# Mutational analysis of a nanobody designed against a cyanobacterial DUF2470 protein

The target was a DUF2470 domain-containing protein from Cyanobacteriota, and the site comprised a helical face with neighbouring strands and loops.

Target sequence, possibly a single domain of the protein: MSGSISKNISDRICKHMNEDHIDALLIYAQVYGSVEDASAAQMQAIDNHGMDLNVQVFDGAAVPVRINFDHTLSDAEDAHHTLIEMVKRARQSPRSPHQAMSKSRL

Starting nanobody sequence, 118 residues: EVQLVESGGGLVQPGGSLTLSCAASGSTVRILPAAWYRQAPGKKRELVAGISLLGTLKYMDSVKGRFTISRDNAKNSVYLQMNSLRAEDTAVYYCAATLSGLGARWYWGQGTLVTVSS

Predicted starting complex, target first:
């Protein structure tokens, strides 16, 4: 498949994210994965449709969380852009612990 | 090497207050999600309070309304304000956190003893 994210590309992205962007992984888990109290997260894989995280809540066991992208990725460059844009959008959202606790869930 | 260092433990009377502090040592390491745990003698370690990267708070039921977790990113520190202390709060309190840097790991401090006794 042309433009497919191969296992080698997925492994490189996962290594980079797990080594250098732990804060981004926590944002993905909390905002897009709906794990409000995510405390640790690792990217296990990424494909053209989404990413697979292992997410831990405090000292609990890590559980798999799938996050789908809003489009099918065309290549690894699109993956990098998409991951950056997801963090940017999550940080632009006005959130606080008190507001999140008091609002109806969507 | 990065260390989480707790302070502020001690002996306090029932109804009293203490503030526990936890700081990360290291040049550019930042505390991300953090939590306080406690372990009384002969008991399992239990989660007391947690704060997520984006500020979501969690408390065990028995401390709600009495304890407050907070994070000061400028001081790279996490606090546990403990009010209305009871004898059953006696334990070693541990700070734990995910830190910016290599690996998605949950780091632990050495613990600080809190004794609530007349």
């Amino acid at each position: 498949m042309s433009g497919s994210i191969s296992k080698n590309i997925s492994d490189r992205i996962c290594k980079h994210m797990n080594e250098d962007h732990i804060d981004a992984l926590l944002i993905y888990a909390q905002v897009y994965g709906s794990v409000e109290d995510a405390s640790a997260a690792q990217m296990q894989a990424i494909d053209n449709h989404g990413m697979d995280l292992n997410v831990q809540v405090f000292d609990g066991a890590a559980v798999p969380v799938r996050i789908n992208f809003d489009h099918t990725l065309s290549d690894a460059e699109d993956a990098h852009h998409t991951l950056i844009e997801m963090v940017k959008r999550a940080r632009q959202s006005p959130r606080s612990p008190h507001q999140a606790m008091s609002k109806s869930r969507l | 090497e990065v260390q989480l260092v707790e302070s502020g433990g001690g002996l306090v009377q029932p109804g009293g207050s203490l503030t526990l502090s936890c700081a990360a040592s290291g040049s550019t390491v930042r505390i991300l999600p953090a939590a306080w745990y406690r372990q009384a003698p002969g008991k399992k370690r239990e989660l007391v309070a947690g704060i997520s990267l984006l500020g979501t708070l969690k408390y065990m039921d028995s401390v709600k309304g009495r304890f407050t977790i907070s994070r000061d990113n400028a001081k790279n520190s996490v606090y546990l304000q403990m009010n209305s202390l009871r004898a059953e709060d006696t334990a070693v309190y541990y700070c734990a956190a995910t830190l910016s840097g290599l690996g998605a790991r949950w780091y632990w401090g050495q613990g600080t003893l809190v004794t609530v006794s007349s």

All structures and outcomes were computed, and none was measured experimentally. Numbering was sequential along each chain and followed no antibody scheme.

In the starting model, CDR1 and CDR2 met the target helix at Ile22, Asp23, Leu26, Ile27 and Gln30. CDR2 also reached target Glu36 and Asp37, CDR3 lay over target Ser39 and Gln42, and the framework touched target Phe58 and Asp59. Each mutant of the binder was made from the running best and compared with it.

## S52N and A104W

In CDR2, Ser52 had hydrogen-bonded to target Gln30, while Ala104 in CDR3 had rested against target Gln42. Following S52N and A104W, predicted binding was greatly reduced. No reliable pose emerged. The bulky indole may have been difficult to accommodate, although the mutations were not separated.

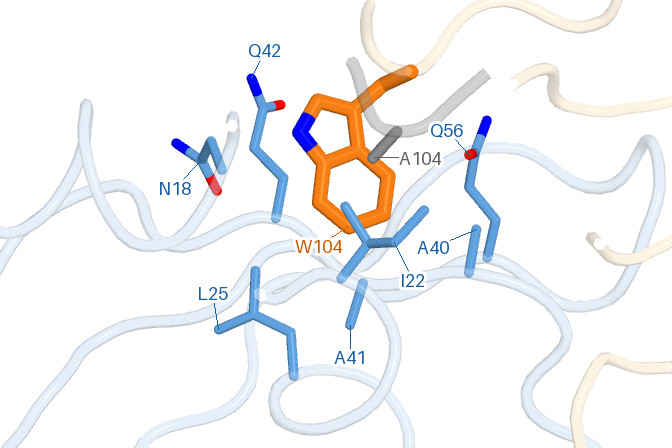
A104W is shown near target Asn18, Ile22 and Gln42, with the old side chain gray, the new one orange and target residues blue. In every panel, a dashed line is a polar contact in that particular model; only those that persist from model to model count as bonds in the text.

## L53Y, K58R and T98S

In CDR2, Leu53 had packed against target Asp23, Leu26 and Ile27, and Lys58 had formed a salt bridge with target Asp37 beside Phe58. Thr98 in CDR3 had bonded to the backbone of target Ser39. Together, L53Y, K58R and T98S seemed to enhance predicted affinity substantially, and this mutant became the running best.

Tyr53 kept the packing and added hydrogen bonds to target Arg91 and, through its backbone, target Gln30. Arg58 retained the salt bridge and also reached target Val57, whereas Ser98 lost the backbone bond. The broader CDR2 contacts plausibly helped, but no single mutation could be credited.

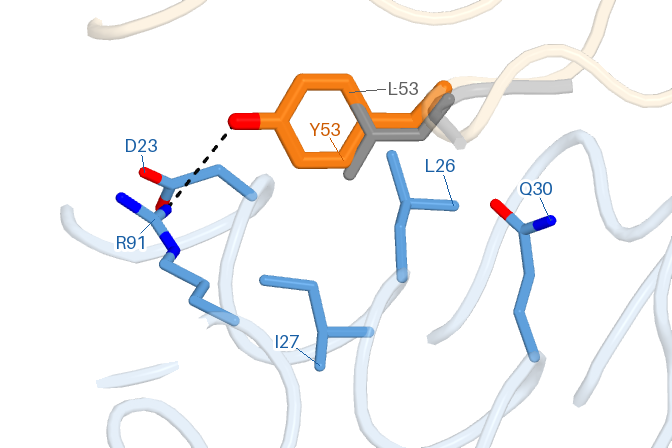
L53Y is shown with target Asp23, Leu26, Ile27, Gln30 and Arg91.

## S100L and W106L

In CDR3, Ser100 had lacked a steady contact, while Trp106 had covered target Ser39 and Phe58 and bonded to the Ser39 backbone. The S100L/W106L mutant was expected to bind far less tightly than the running best. The pose shifted, with Leu106 keeping only target Phe58 and Leu100 grazing target Asp23. Lost CDR2 bonds to the backbone of target Glu36 may have contributed.

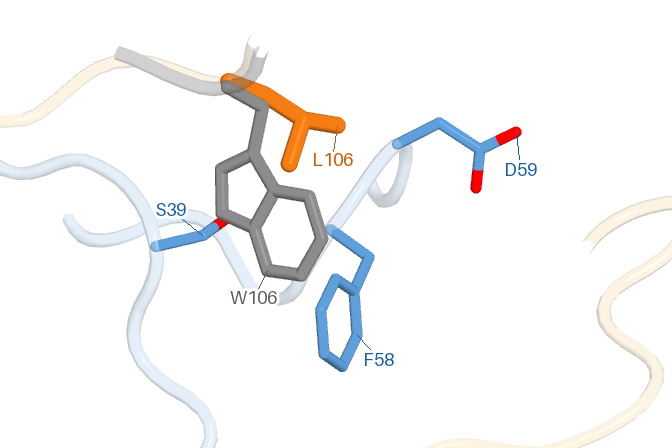
W106L is shown with target Ser39, Phe58 and Asp59, with the old binder superposed on the new pose.

## L32F, G50E and R58S

Leu32 in CDR1 had lain against target Ile22, Asp23 and Leu26. In CDR2, Gly50 had brushed target Phe58 and Arg58 had paired with target Asp37. Following L32F, G50E and R58S, computed binding fell sharply, and no pose was well defined. Removing a cation and adding an anion near an acidic loop was probably unfavourable.

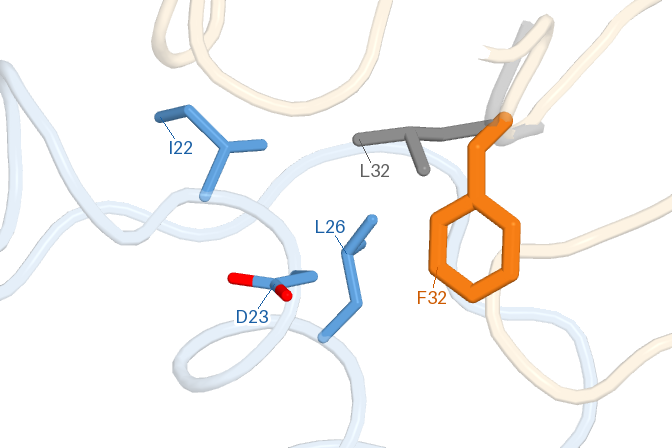
L32F is shown on the earlier pose with target Ile22, Asp23 and Leu26.

## P33A and S100L

Pro33 in CDR1 had contacted target Leu26 and Ser39, whereas Ser100 had no regular partner. P33A with S100L seemed to diminish predicted affinity. Ala33 kept only target Ser39, and Leu100 skimmed the helix. The backbones of binder Tyr53 and Leu54 lost their bonds to target Gln30, which may have outweighed bonds gained elsewhere.

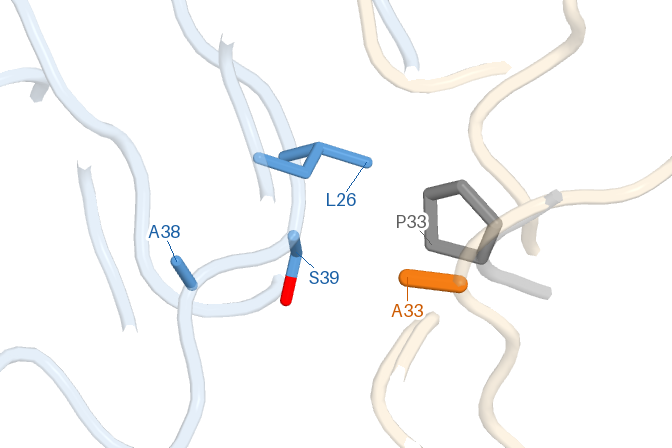
P33A is shown with target Leu26, Ala38 and Ser39.

## L32I, A35Y and Y53F

Binder Leu32 and Tyr53 had packed along the target helix, the latter also bonding to target Arg91, and Ala35 in CDR1 had touched target Phe58. The L32I/A35Y/Y53F mutant was predicted to bind much less tightly than the running best. It could not be placed with confidence. Phenylalanine lacked the hydrogen-bonding hydroxyl, and Tyr35 may have crowded target Phe58.

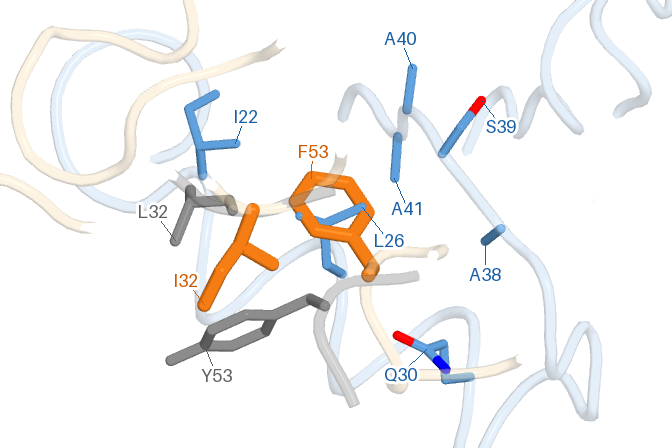
Y53F and L32I are shown on the earlier pose with target Ile22, Leu26 and Gln30.

## Y53T, L54I and G103D

In CDR2, Tyr53 and Leu54 had both touched target Ile27 and made backbone bonds to target Gln30, while Gly103 in CDR3 had grazed target Asn18, Glu19 and Ile22. Following Y53T, L54I and G103D, modelled binding was severely reduced.

In a shifted pose, Thr53 scarcely reached the helix, Ile54 moved onto target Asp23 and Leu26, and Asp103 brushed target Gln56. Binder Leu32 lost its helix contacts, suggesting that the loops had slipped out of register.

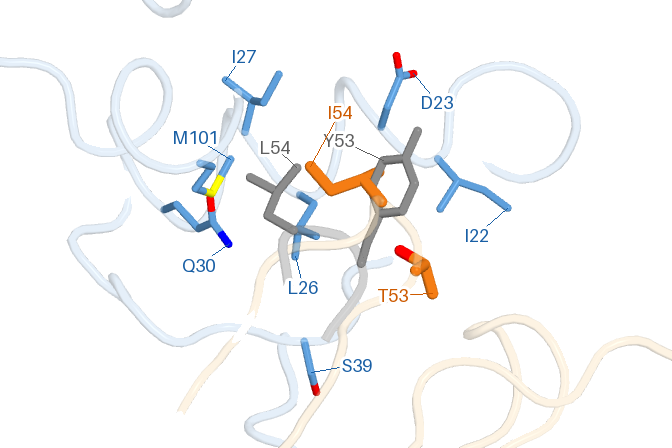
Y53T and L54I are shown with target Asp23, Leu26, Ile27 and Gln30.

## I51V, Y53S and L54F

Ile51 in CDR2 had only marginal contact with target Phe58, whereas Tyr53 and Leu54 had covered the target helix from Asp23 to Gln30. I51V, Y53S and L54F appeared to diminish computed affinity greatly. No dependable pose was found. Like threonine, serine was probably too small and polar to maintain the packing at position 53.

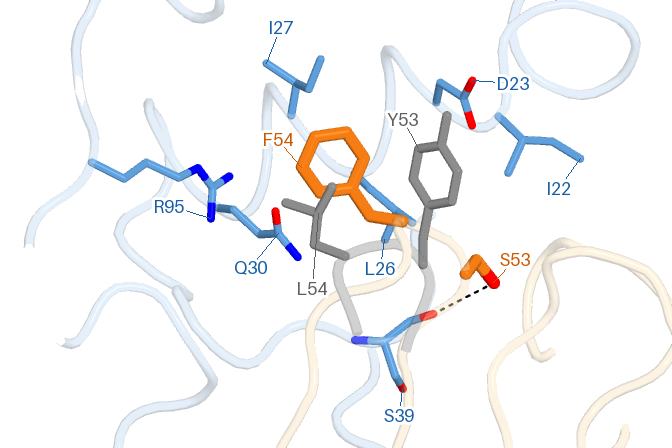
Y53S and L54F are shown with target Asp23, Leu26, Ile27 and Gln30.

## P33A and Y53L

Binder Pro33 had touched target Leu26 and Ser39, and Tyr53 had combined helix packing with a bond to target Arg91. The P33A/Y53L mutant was expected to bind less tightly than the running best. Leu53 preserved the packing but not the hydrogen bonds, and Ala33 again lost target Leu26. These losses perhaps exceeded the benefit of new bonds from binder Tyr37 and Thr56.

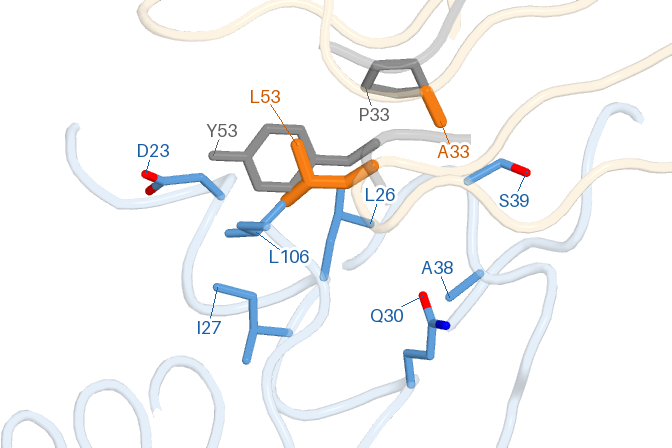
Y53L and P33A are shown with target Asp23, Leu26, Ile27 and Ser39.

## G50I, I51Y and W106A

Binder Gly50 and Ile51 had lightly touched target Phe58, against which Trp106 had packed while bonding to target Ser39. Following G50I, I51Y and W106A, predicted binding dropped steeply. The nanobody adopted a different pose, with Ile50 on target Asp37, Ala106 on target Phe58 and Tyr51 without a steady partner. Redistributing so much bulk may have disfavoured the earlier orientation.

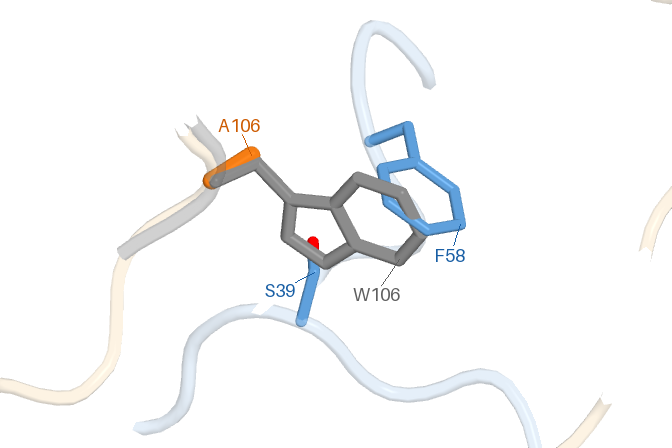
W106A is shown with target Ser39 and Phe58, with the old binder superposed on the new pose.

## R58Y, G103R and A104M

Binder Arg58 had engaged target Asp37, Val57 and Phe58, while Gly103 and Ala104 had both skimmed target Asn18 and Ile22. R58Y, G103R and A104M seemed to weaken modelled affinity severely. The pose was uncertain, so contacts offered no explanation, although the loss of the salt bridge and the bulkier CDR3 were both plausible causes.

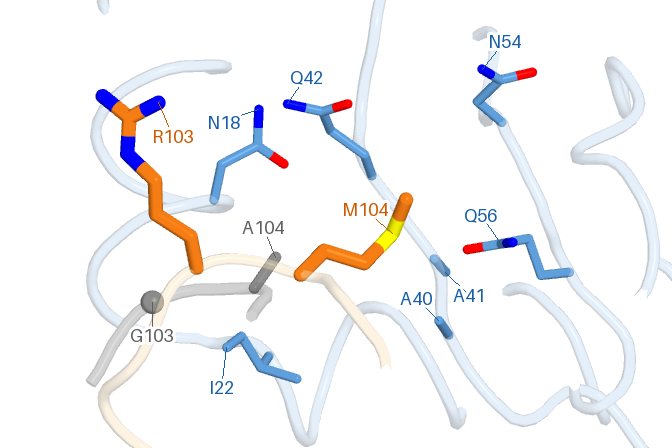
A104M and G103R are shown with target Asn18, Ile22, Gln42 and Gln56.

## P33T and S52N

Binder Pro33 had rested on target Leu26 and Ser39, and Ser52 had bonded to target Gln30 and the Glu36 backbone. The P33T/S52N mutant was predicted to bind far more weakly than the running best.

The pose shifted, and Thr33 exchanged target Leu26 for Phe58. Asn52 kept the backbone bond, but binder positions 52 to 54 all lost their hydrogen bonds to target Gln30. Both mutants carrying S52N had fared poorly, suggesting that the shorter serine fitted better.

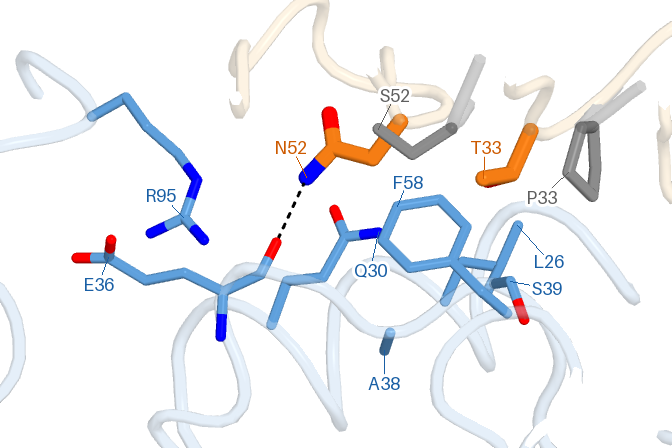
S52N and P33T are shown with target Leu26, Gln30, Glu36, Ser39 and Phe58.

## L54Q, S98K and W106L

Binder Leu54 had packed against target Ile27 and Gln30, Ser98 had grazed target Ile22, and Trp106 had covered target Ser39 and Phe58. Following L54Q, S98K and W106L, computed binding was greatly reduced, with no credible pose. Glutamine may have weakened the nonpolar packing, and a long, charged lysine may have fitted poorly at position 98.

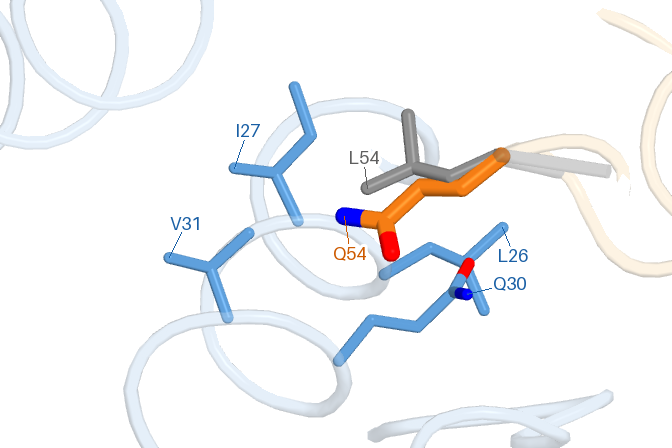
L54Q is shown on the earlier pose with target Leu26, Ile27, Gln30 and Val31.

## R58F and G103L

Binder Arg58 had formed the salt bridge with target Asp37, and Gly103 had lain loosely against the helix. R58F with G103L appeared to diminish predicted affinity sharply. In a different pose, the new phenylalanine touched target Asp37 and Phe58, while Leu103 settled on target Ala40, Gln42, Asn54 and Gln56. Losing the charge pair while gaining another packing surface may have reoriented the nanobody.

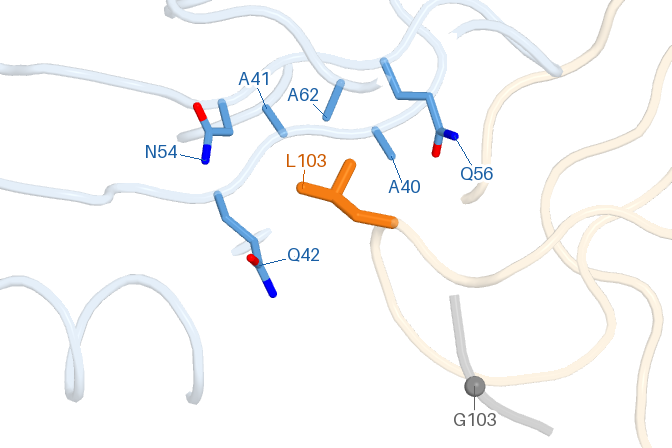
G103L is shown with target Ala40, Gln42, Asn54 and Gln56, with the old binder superposed on the new pose.

## P33A, Y53L and W106L

Binder Pro33 and Tyr53 had shared target Leu26, while Trp106 had spanned target Ser39 and Phe58. The P33A/Y53L/W106L mutant was expected to bind more tightly than the running best, which it replaced.

Ala33 touched target Ser39, Leu53 kept the helix packing, and Leu106 lay on target Ser39 and Ala40. In the framework, Tyr37 gained a bond to the backbone of target Phe58 and Leu47 reached target Asp59. Because P33A and Y53L alone had been unfavourable, W106L made the difference in this background. It had fared poorly in mutants retaining Pro33 and Tyr53, so the smaller side chain probably allowed a better fit only with suitable partners.

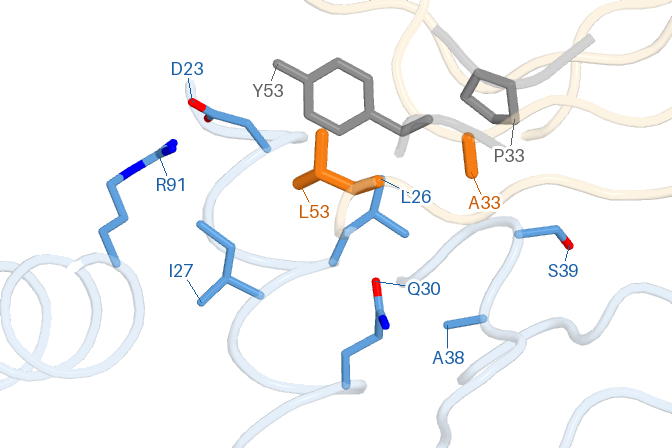
Y53L and P33A are shown with target Leu26, Gln30, Ser39 and Arg91.

## A33V, A34M and T56N

In CDR1, Ala33 had contacted target Ser39 and Ala34 had brushed target Phe58. Thr56 in CDR2 had hydrogen-bonded to target Gln30 and Glu36. Following A33V, A34M and T56N, modelled binding was far weaker, and the pose was unresolved. The larger CDR1 residues may have caused crowding, and asparagine may not have reproduced the threonine's bonds.

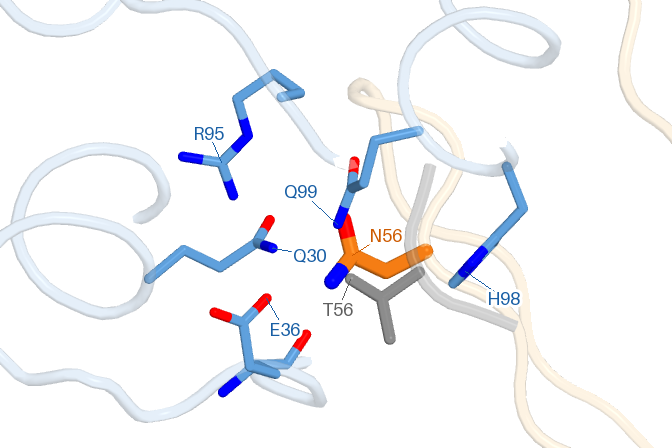
T56N is shown on the earlier pose with target Gln30, Glu36 and Arg95.

## A35V and S100L

Binder Ala35 had touched target Phe58, and Ser100 had remained without a stable contact. A35V with S100L seemed to enhance predicted affinity, and both mutations were carried forward.

Val35 offered target Phe58 a larger nonpolar surface, Leu100 packed against target Asp23, and the Leu53 backbone gained a bond to target Gln30. Closer packing was a likely explanation, but neither mutation was isolated, and S100L had earlier appeared in two unfavourable combinations.

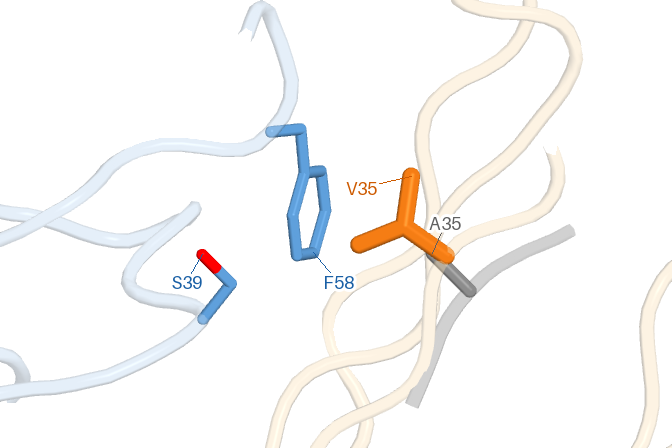
A35V is shown with target Ser39 and Phe58.

## L54I, G55A and L99D

In CDR2, the backbones of Leu54 and Gly55 had bonded to target Gln30 and Ser102, respectively, while Leu99 in CDR3 had grazed target Ile22. The L54I/G55A/L99D mutant was predicted to bind far less tightly than the running best. No pose could be assigned reliably. The CDR2 turn may have needed glycine's flexibility, and Asp99 may have been repelled by the acidic helix.

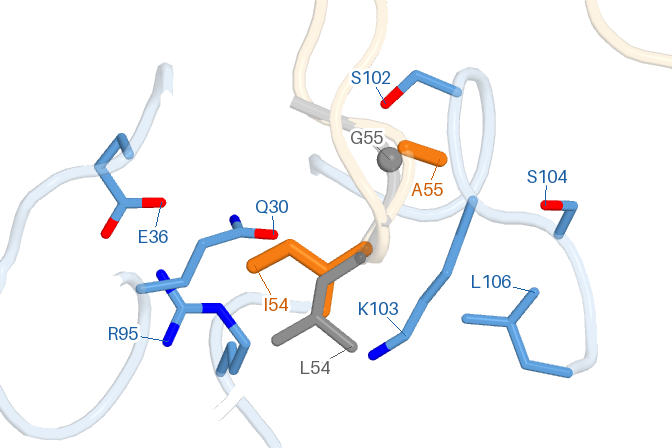
L54I and G55A are shown on the earlier pose with target Gln30, Glu36 and Ser102.

## L32E, L53K and L102I

Binder Leu32 and Leu53 had together covered target Ile22, Asp23, Leu26 and Ile27, and Leu102 in CDR3 had skimmed target Glu19 and Ile22. Following L32E, L53K and L102I, predicted binding was greatly reduced, without a convincing pose. Burying charged groups against this largely hydrophobic patch was probably costly.

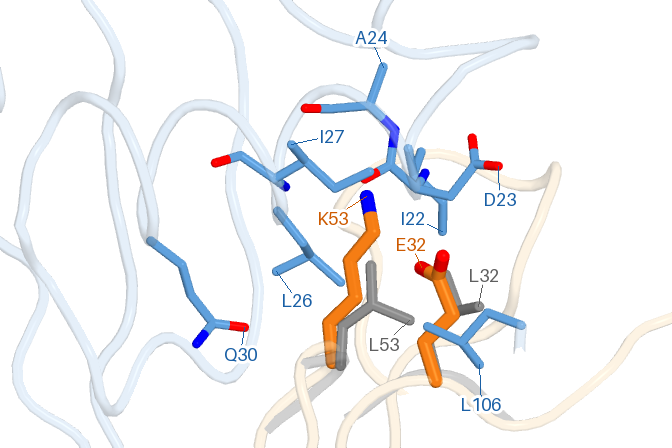
L53K and L32E are shown on the earlier pose with target Ile22, Asp23, Leu26 and Ile27.

## P33A, A35V, K58R, T98S, S100L and W106L in combination

The best design overall carried these six mutations, with position 53 restored to leucine. Its interface was confidently modelled, and its predicted binding was far better than that of the starting nanobody.

Final sequence: EVQLVESGGGLVQPGGSLTLSCAASGSTVRILAAVWYRQAPGKKRELVAGISLLGTLRYMDSVKGRFTISRDNAKNSVYLQMNSLRAEDTAVYYCAASLLGLGARLYWGQGTLVTVSS

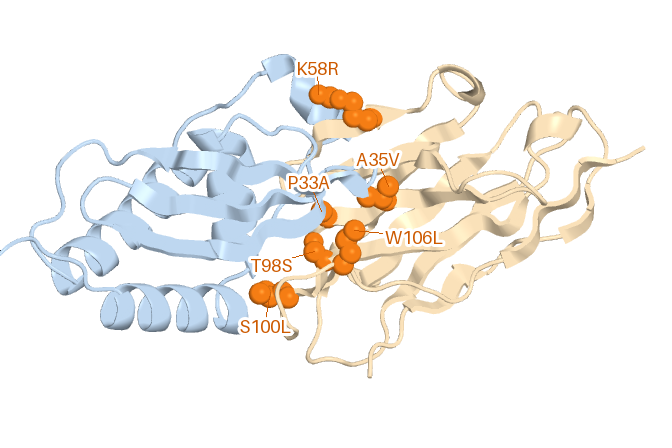
The final complex is shown with the target pale blue, the binder pale orange and side chains differing from the start as orange spheres.

The predictions favoured hydrophobic cover of the target helix around Ile22, Leu26 and Ile27, supplied by binder Leu32 and by leucine or tyrosine at position 53. Beside this patch, they favoured the small hydroxyl residues Ser52 and Thr56 and an unchanged Leu54–Gly55 turn, which together hydrogen-bonded to target Gln30, Glu36 and Ser102. Target Phe58 formed a second anchor, surrounded by binder Val35, Tyr37, Leu47 and Arg58. Near target Ser39, the compact Ala33 and Leu106 were preferred in combination with Leu53, while Ser98 bonded to the target backbone and Leu100 extended the helix packing.

The computed outcomes argued against charges at binder positions 32 and 53, small polar residues at 53, asparagine at 52, and large side chains at 35, 50, 103 and 104. They also favoured keeping binder position 58 basic, although its salt bridge was absent from the final model. Because the mutations came in groups, these preferences were inferences, and those at positions 33, 100 and 106 appeared to depend on the surrounding sequence.